A histidine on a loop of the target, a DUF1330 domain-containing protein from Bradyrhizobium, marks the site for this nanobody. The site also includes a hydrophobic N-terminal stretch, a helical face and two strand arginines. All structures and binding outcomes here are computed predictions, not laboratory measurements.

Target sequence: MIIFPFGFYVLDGKTPVYVGNDLEAQNTVRAWMEANPDQIRLGFDEVGPMQVLTVFQGSDHGASRSRMDQAPLLFETTISGAPDDLEARRRYNDYDAALGGHAELVGLANSRLS

Starting nanobody: EVQLVESGGGLVQPGGSLRLSCAASGFKFSWYSMSWVRQAPGKGLEWVATIYPLDDSTDYVDSVKGRFTISRDNAKKSLYLQMNSLRAEDTAVYYCAKLPTYEDEPYILYRGQGTLVTVSS

Computed backbone of the complex, before any changes:
Amino acid sequence: MIIFPFGFYVLDGKTPVYVGNDLEAQNTVRAWMEANPDQIRLGFDEVGPMQVLTVFQGSDHGASRSRMDQAPLLFETTISGAPDDLEARRRYNDYDAALGGHAELVGLANSRLS
Amino acid sequence: EVQLVESGGGLVQPGGSLRLSCAASGFKFSWYSMSWVRQAPGKGLEWVATIYPLDDSTDYVDSVKGRFTISRDNAKKSLYLQMNSLRAEDTAVYYCAKLPTYEDEPYILYRGQGTLVTVSS
Repeated sequence: MIIFPFGFYVLDGKTPVYVGNDLEAQNTVRAWMEANPDQIRLGFDEVGPMQVLTVFQGSDHGASRSRMDQAPLLFETTISGAPDDLEARRRYNDYDAALGGHAELVGLANSRLS
Repeated sequence: EVQLVESGGGLVQPGGSLRLSCAASGFKFSWYSMSWVRQAPGKGLEWVATIYPLDDSTDYVDSVKGRFTISRDNAKKSLYLQMNSLRAEDTAVYYCAKLPTYEDEPYILYRGQGTLVTVSS
């Protein structure tokens, strides 16, 4: 059984819940995501040609070694359809922080339309 | 779609070296951690090494620390595993692996076809 150095999570409300660090845990998170598609997408906004999307990832895909003893970055906001200097990915360890980051990027995208 | 193609395997003597490569496409390679996993004959998958995107920091299973080095080239969308001081127990099919993201359909662990490394006298 493969064991990863990082873990897999589901959501209970706004709270990530650790499932495990093996392939069985990954399969559990997959099944949870298939059953709960409405909980993965925290926010979505279209700003002209741009799209701002915030999601729950289920594992920390952007962890660095220096963050292995910190809360996992399970929430991700992306902006797409934008100039290269604005296309970006932001990661958060907190549901509400991610919503705040989403609103910030929508604001930035709006300022680029002006 | 995610595509991963491993290469560089072969037959080597104990103490020898090999460098494995993985060509990646279908996702923003530099945004995600990438891993090497391996499967010895008749055994399950074993995690070997991971490289993380933020600072290219790395992590290794204890049995390969000091002998194996994971690296990547984001411009070439390529992942590498330098394997030195090879031992018979390193004999396995090696796969490069990507964890799924919300964009992936299906939401599964992606790996290529693998490349065989045989360490034998």

Numbering runs sequentially along each chain, without an antibody scheme. At the start, binder framework residues V37, L45 and W47 surround target I2, while CDR3 reaches the histidine, target H61, and the helical face. Each mutant is made from and compared with the parent, the best design up to that point.

## P53D

P53D is flagged as a predicted affinity gain, and this mutant becomes the parent. The CDR2 proline only grazes the target, whereas aspartate forms salt bridges with target R89 and R91. This charge pairing probably outweighs the loss of the bridge between binder D59 and target R65.

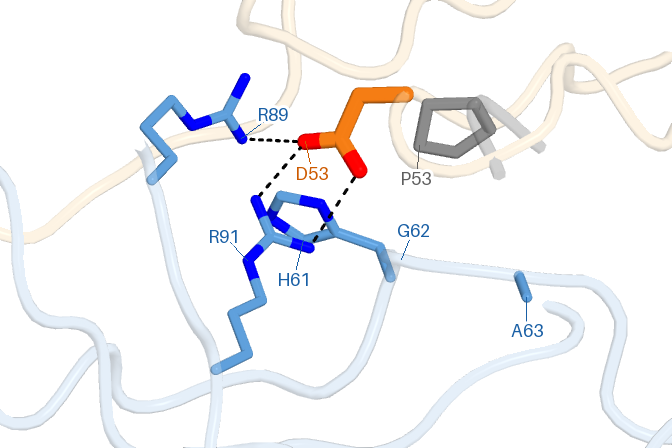
P53D near target H61, R89 and R91, with the old side chain gray, the new one orange and target residues blue. In every panel, a dashed line is a polar contact in that particular model; only those that persist from model to model count as bonds in the text.

## L99G

For this binder, L99G is predicted to hinder binding severely and is dropped. The CDR3 leucine rests against target F6 and H61, while glycine keeps no steady contact. Removing the side chain probably leaves a gap and loosens the loop.

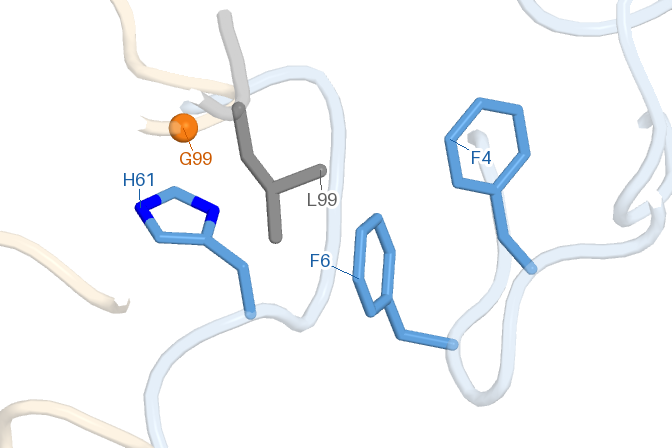
L99G beside target F4, F6 and H61.

## L99E

Against the target, L99E makes for a worse predicted binder, so leucine stays. Glutamate hydrogen-bonds to target H61 and pairs with target R89, but gives up target F6. In this parent, the polar gains may not repay the lost packing.

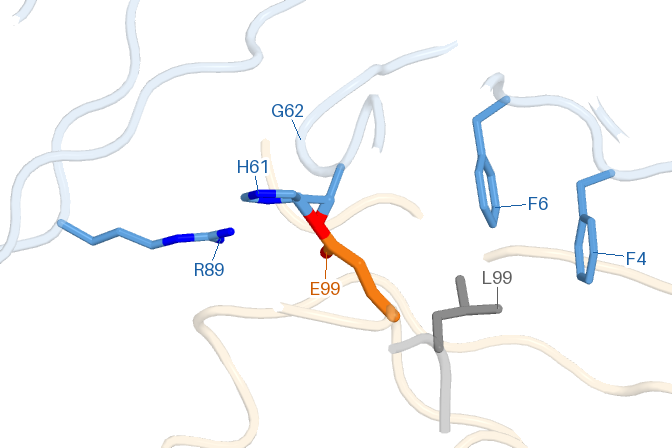
L99E with target F6, H61 and R89.

## W31Q, S33N and D55W

Together, W31Q, S33N and D55W seem to diminish modelled affinity and are set aside. In CDR1, Q31 keeps target R89 but loses target T78, and N33 lacks serine's hydrogen bonds to target H61. In CDR2, W55 finds no steady partner. The individual costs cannot be separated.

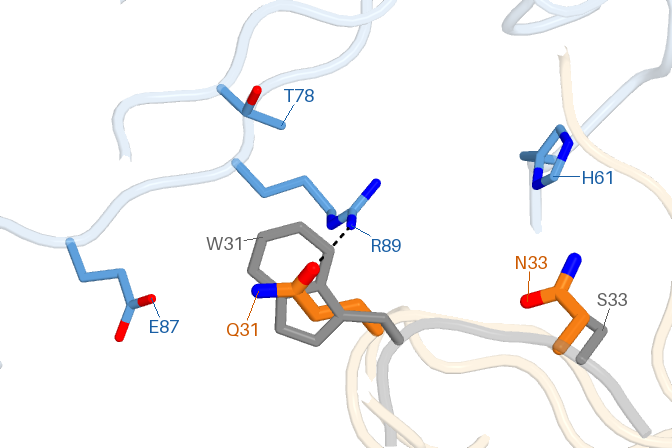
W31Q and S33N with target H61, T78 and R89.

## D55G, Y107R and L109V

With D55G, Y107R and L109V, the complex is predicted to form far less readily, and the parent stands. In the parent, D55 is peripheral, Y107 lies against target F8, Q26, V29, R30 and M33, and L109 meets target F4. The mutant cannot be placed reliably, so disruption of this CDR3 packing is only a plausible explanation.

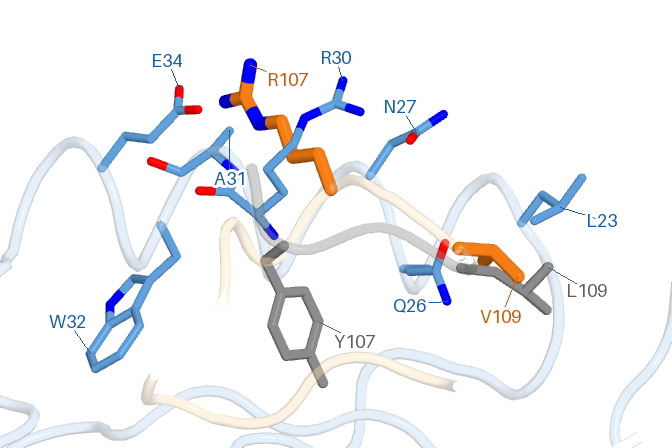
Y107R and L109V, laid onto the parent's pose, near target Q26, R30 and E34.

## I108T

With I108T, affinity is expected to increase, and the mutation is carried forward. The CDR3 isoleucine leans on target R30, whereas threonine hydrogen-bonds to target Q26. Neighboring binder Y107 also gains contact with target G58, suggesting that a smaller side chain lets the loop settle.

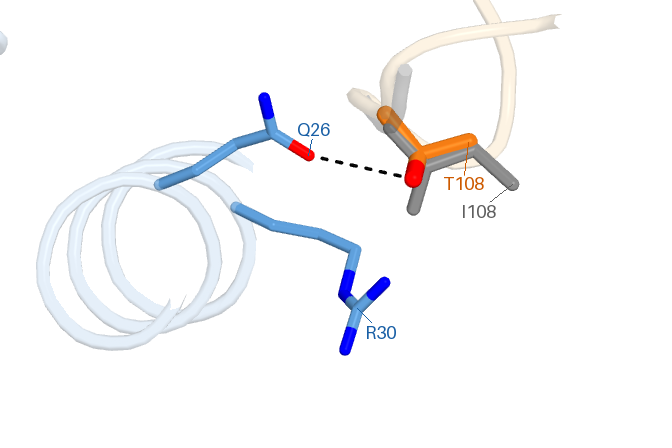
I108T with target Q26 and R30.

## P100E

P100E is flagged as a large predicted affinity loss and is discarded. The CDR3 proline sits against target Q26 and makes a backbone hydrogen bond to target H61. Glutamate merely brushes that histidine. The proline ring probably holds the loop in a shape that supports both contacts.

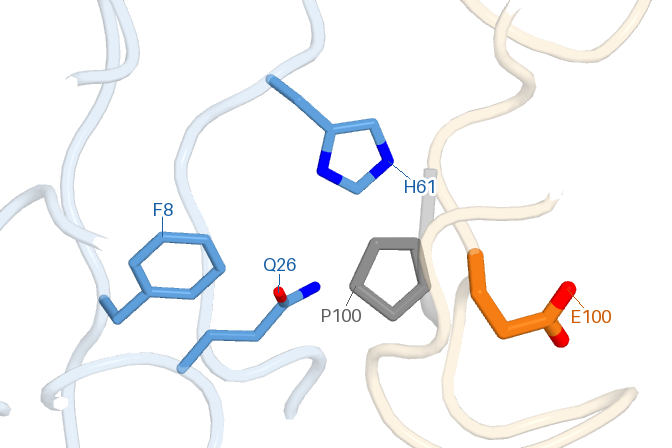
P100E near target F8, Q26 and H61.

## L99H, T101R and E105Y

For this binder, L99H, T101R and E105Y together are predicted to help binding, and all three enter the parent. H99 keeps leucine's partners and adds target F4. R101 forms a salt bridge with target E76 where threonine made little contact, though it approaches the like charges of target R89 and R91. Y105 rests on target E34, which glutamate did not engage. No single mutation can take the credit.

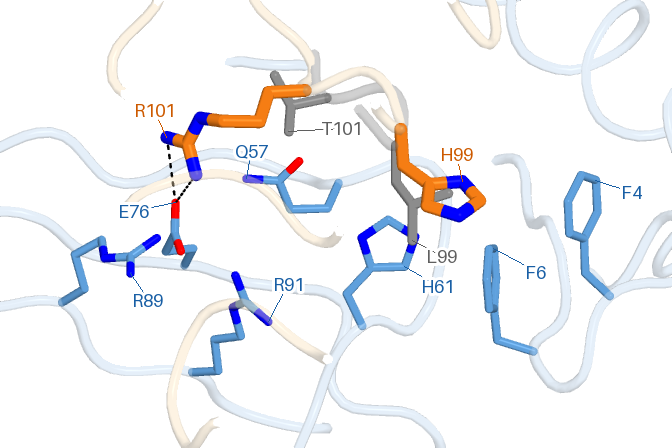
L99H and T101R with target F4, F6, H61 and E76.

## S33G

S33G makes for an essentially unchanged binder in the prediction, and serine stays. Glycine loses serine's hydrogen bond and packing with target H61. New CDR2 contacts, including a backbone hydrogen bond from binder D53 to the same histidine, may compensate.

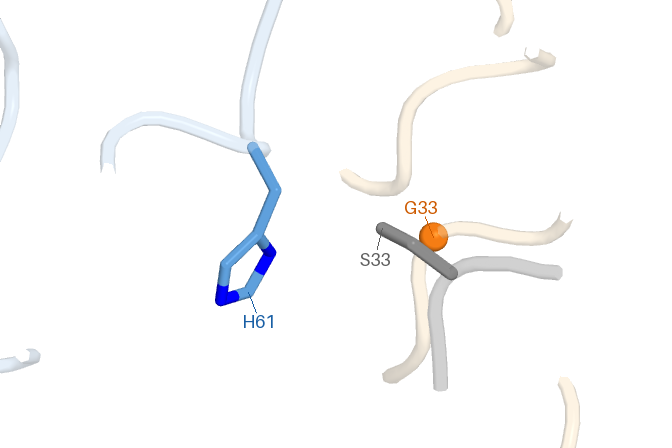
S33G beside target H61.

## Y52Q

Y52Q seems to leave predicted affinity intact and is not adopted. The CDR2 tyrosine touches target F6 and H61, while glutamine meets target A63 instead. An aromatic ring appears dispensable here.

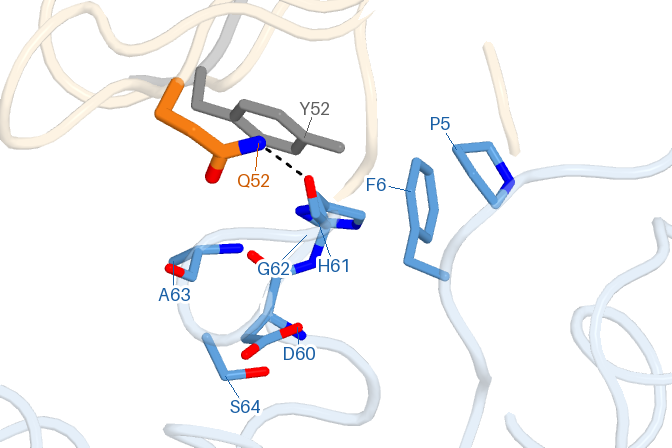
Y52Q with target F6, H61 and A63.

## Y52N, Y105F and Y107F

After Y52N, Y105F and Y107F, the modelled complex forms less readily, so the tyrosines stay. N52 trades packing for a hydrogen bond to the target H61 backbone, and F105 scarcely reaches target E34. F107 still covers the helix but cannot hydrogen-bond to target S59. Any of these changes could contribute.

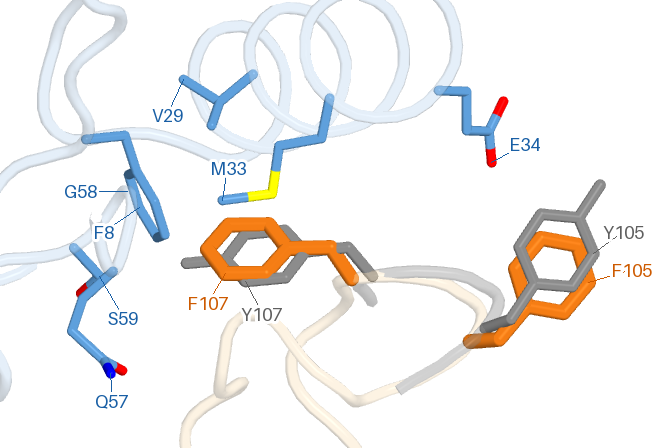
Y107F and Y105F near target V29, M33, E34 and S59.

## S57T, R101I and Y102R

Given S57T, R101I and Y102R, affinity is expected to fall sharply, and none is kept. Binder position 57 contributes little contact in either form. I101 touches target H61 but surrenders the salt bridge to target E76. R102 takes over that bridge while losing tyrosine's contacts with target I40 and Q57. Relocating the charge apparently does not replace the original arrangement.

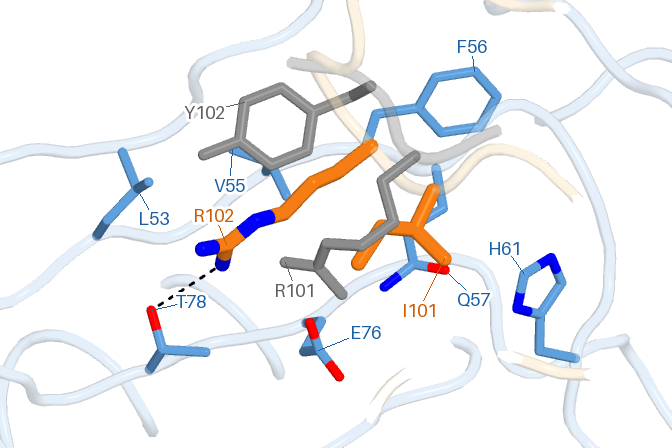
Y102R and R101I with target V55, H61, E76 and T78.

## Y107M

Y107M is flagged as a large loss of predicted affinity and is rejected. Tyrosine spans target Q26, V29, R30, M33 and G58 and hydrogen-bonds to target S59. Methionine retains only target R30 and M33, suggesting that a flexible hydrophobic chain cannot stand in for the broad ring and its hydroxyl.

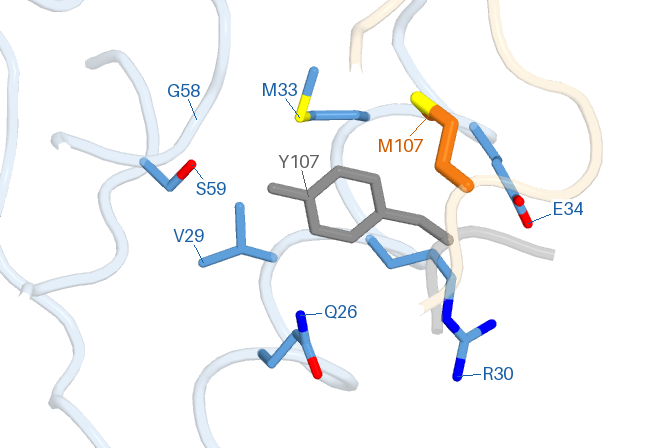
Y107M among target Q26, V29, R30, M33 and S59.

## L54N

For this binder, L54N is predicted to hinder binding, and leucine remains. The CDR2 leucine lies against target R89 and R91. Asparagine keeps only the latter, while adding a backbone hydrogen bond with target G62. A nonpolar side chain may better suit the arginines' hydrocarbon stems.

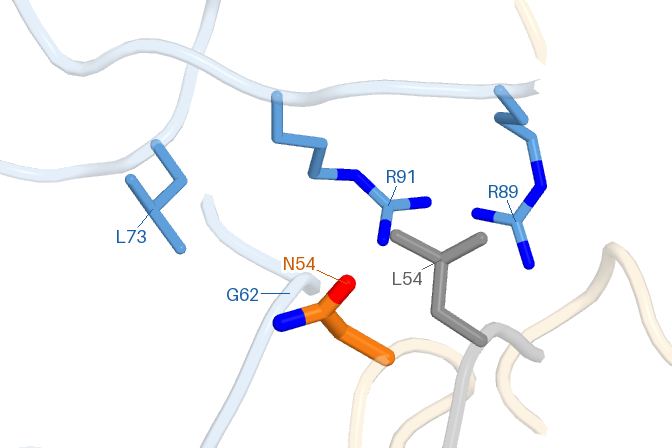
L54N with target G62, R89 and R91.

## H99E

Against the target, H99E makes for about the same predicted binding, and histidine stays. Glutamate loses target F4 but still packs with target F6 and H61. The earlier L99E mutant, made in a different parent, loses the phenylalanine contact kept here, which may explain the different outcomes.

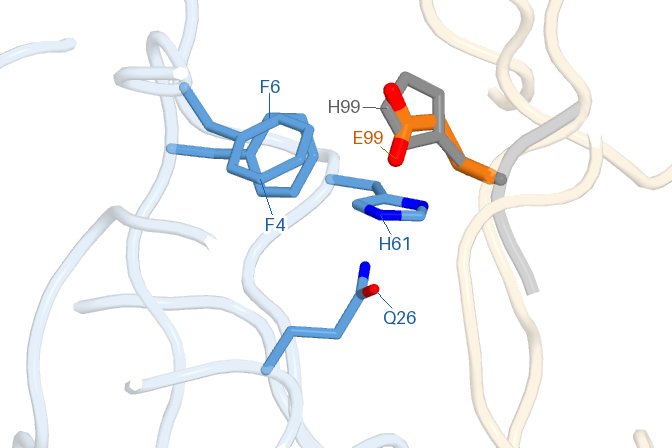
H99E beside target F4, F6 and H61.

## L54W, Y105H and Y107T

L54W, Y105H and Y107T seem to diminish computed affinity greatly and are dropped. W54 loses target R89, H105 swaps packing for a hydrogen bond with target E34, and T107 hardly reaches the helix. Given the Y107M result, the missing ring at binder position 107 is a likely contributor, though it is not isolated here.

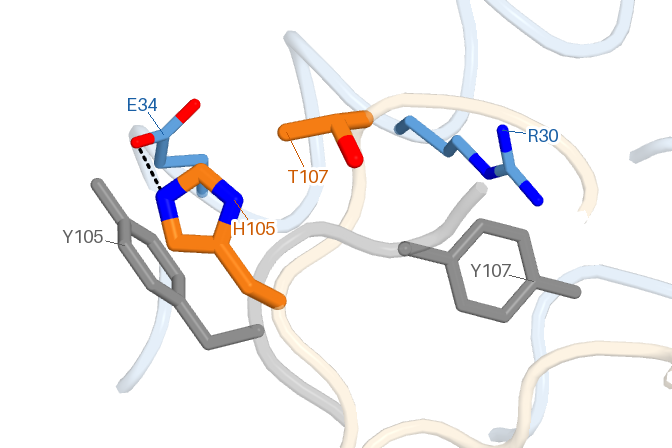
Y107T and Y105H near target R30 and E34, with the parent laid onto the mutant's pose.

## T108V

With T108V, the complex is predicted to form about as readily, and threonine stays. Both side chains rest on target R30. Their similar size suggests that compactness matters more at this position than the hydroxyl.

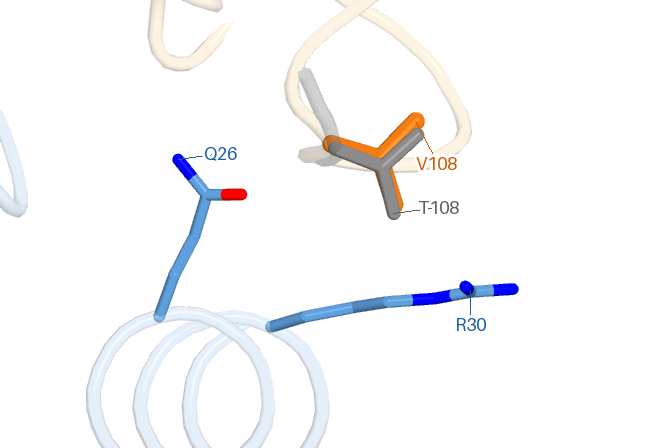
T108V with target Q26 and R30.

## What the predictions favor

The best design overall carries P53D, L99H, T101R, E105Y and I108T. It has a confidently modelled interface and is predicted to bind far better than the starting nanobody.

Final sequence: EVQLVESGGGLVQPGGSLRLSCAASGFKFSWYSMSWVRQAPGKGLEWVATIYDLDDSTDYVDSVKGRFTISRDNAKKSLYLQMNSLRAEDTAVYYCAKHPRYEDYPYTLYRGQGTLVTVSS

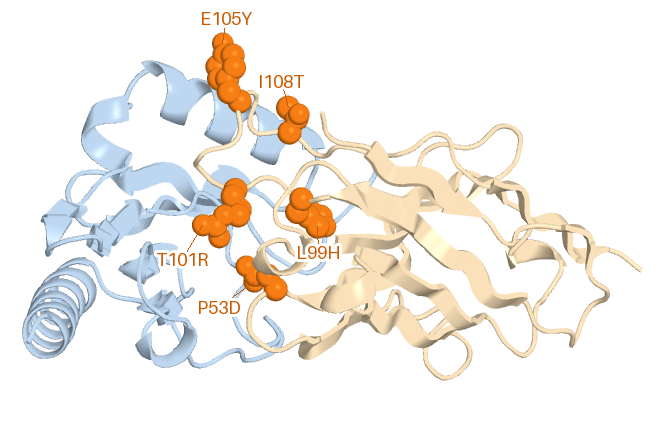
The final complex, with the target pale blue, the binder pale orange and side chains that differ from the start as orange spheres.

In the binder's CDR3, the predictions favor tyrosine at 107 to cover the target helix, proline at 100, and compact threonine or valine at 108. Position 99 does best with a side chain that reaches both target F6 and H61. Binder R101 facing target E76, Y102 on target V55 and Y105 on target E34 are supported only by combined mutations.

In CDR2, they favor aspartate at 53 to pair with target R89 and R91, with leucine at 54 packed alongside. Binder positions 33 and 52 tolerate glycine and glutamine, respectively. The hydrophobic framework contacts around target I2 are untested.

The changes to avoid are removing the side chain at 99, putting glutamate in place of P100, giving up the ring at 107 and placing asparagine at 54. An added salt bridge or hydrogen bond does not reliably improve predicted binding when the same residue gives up packing.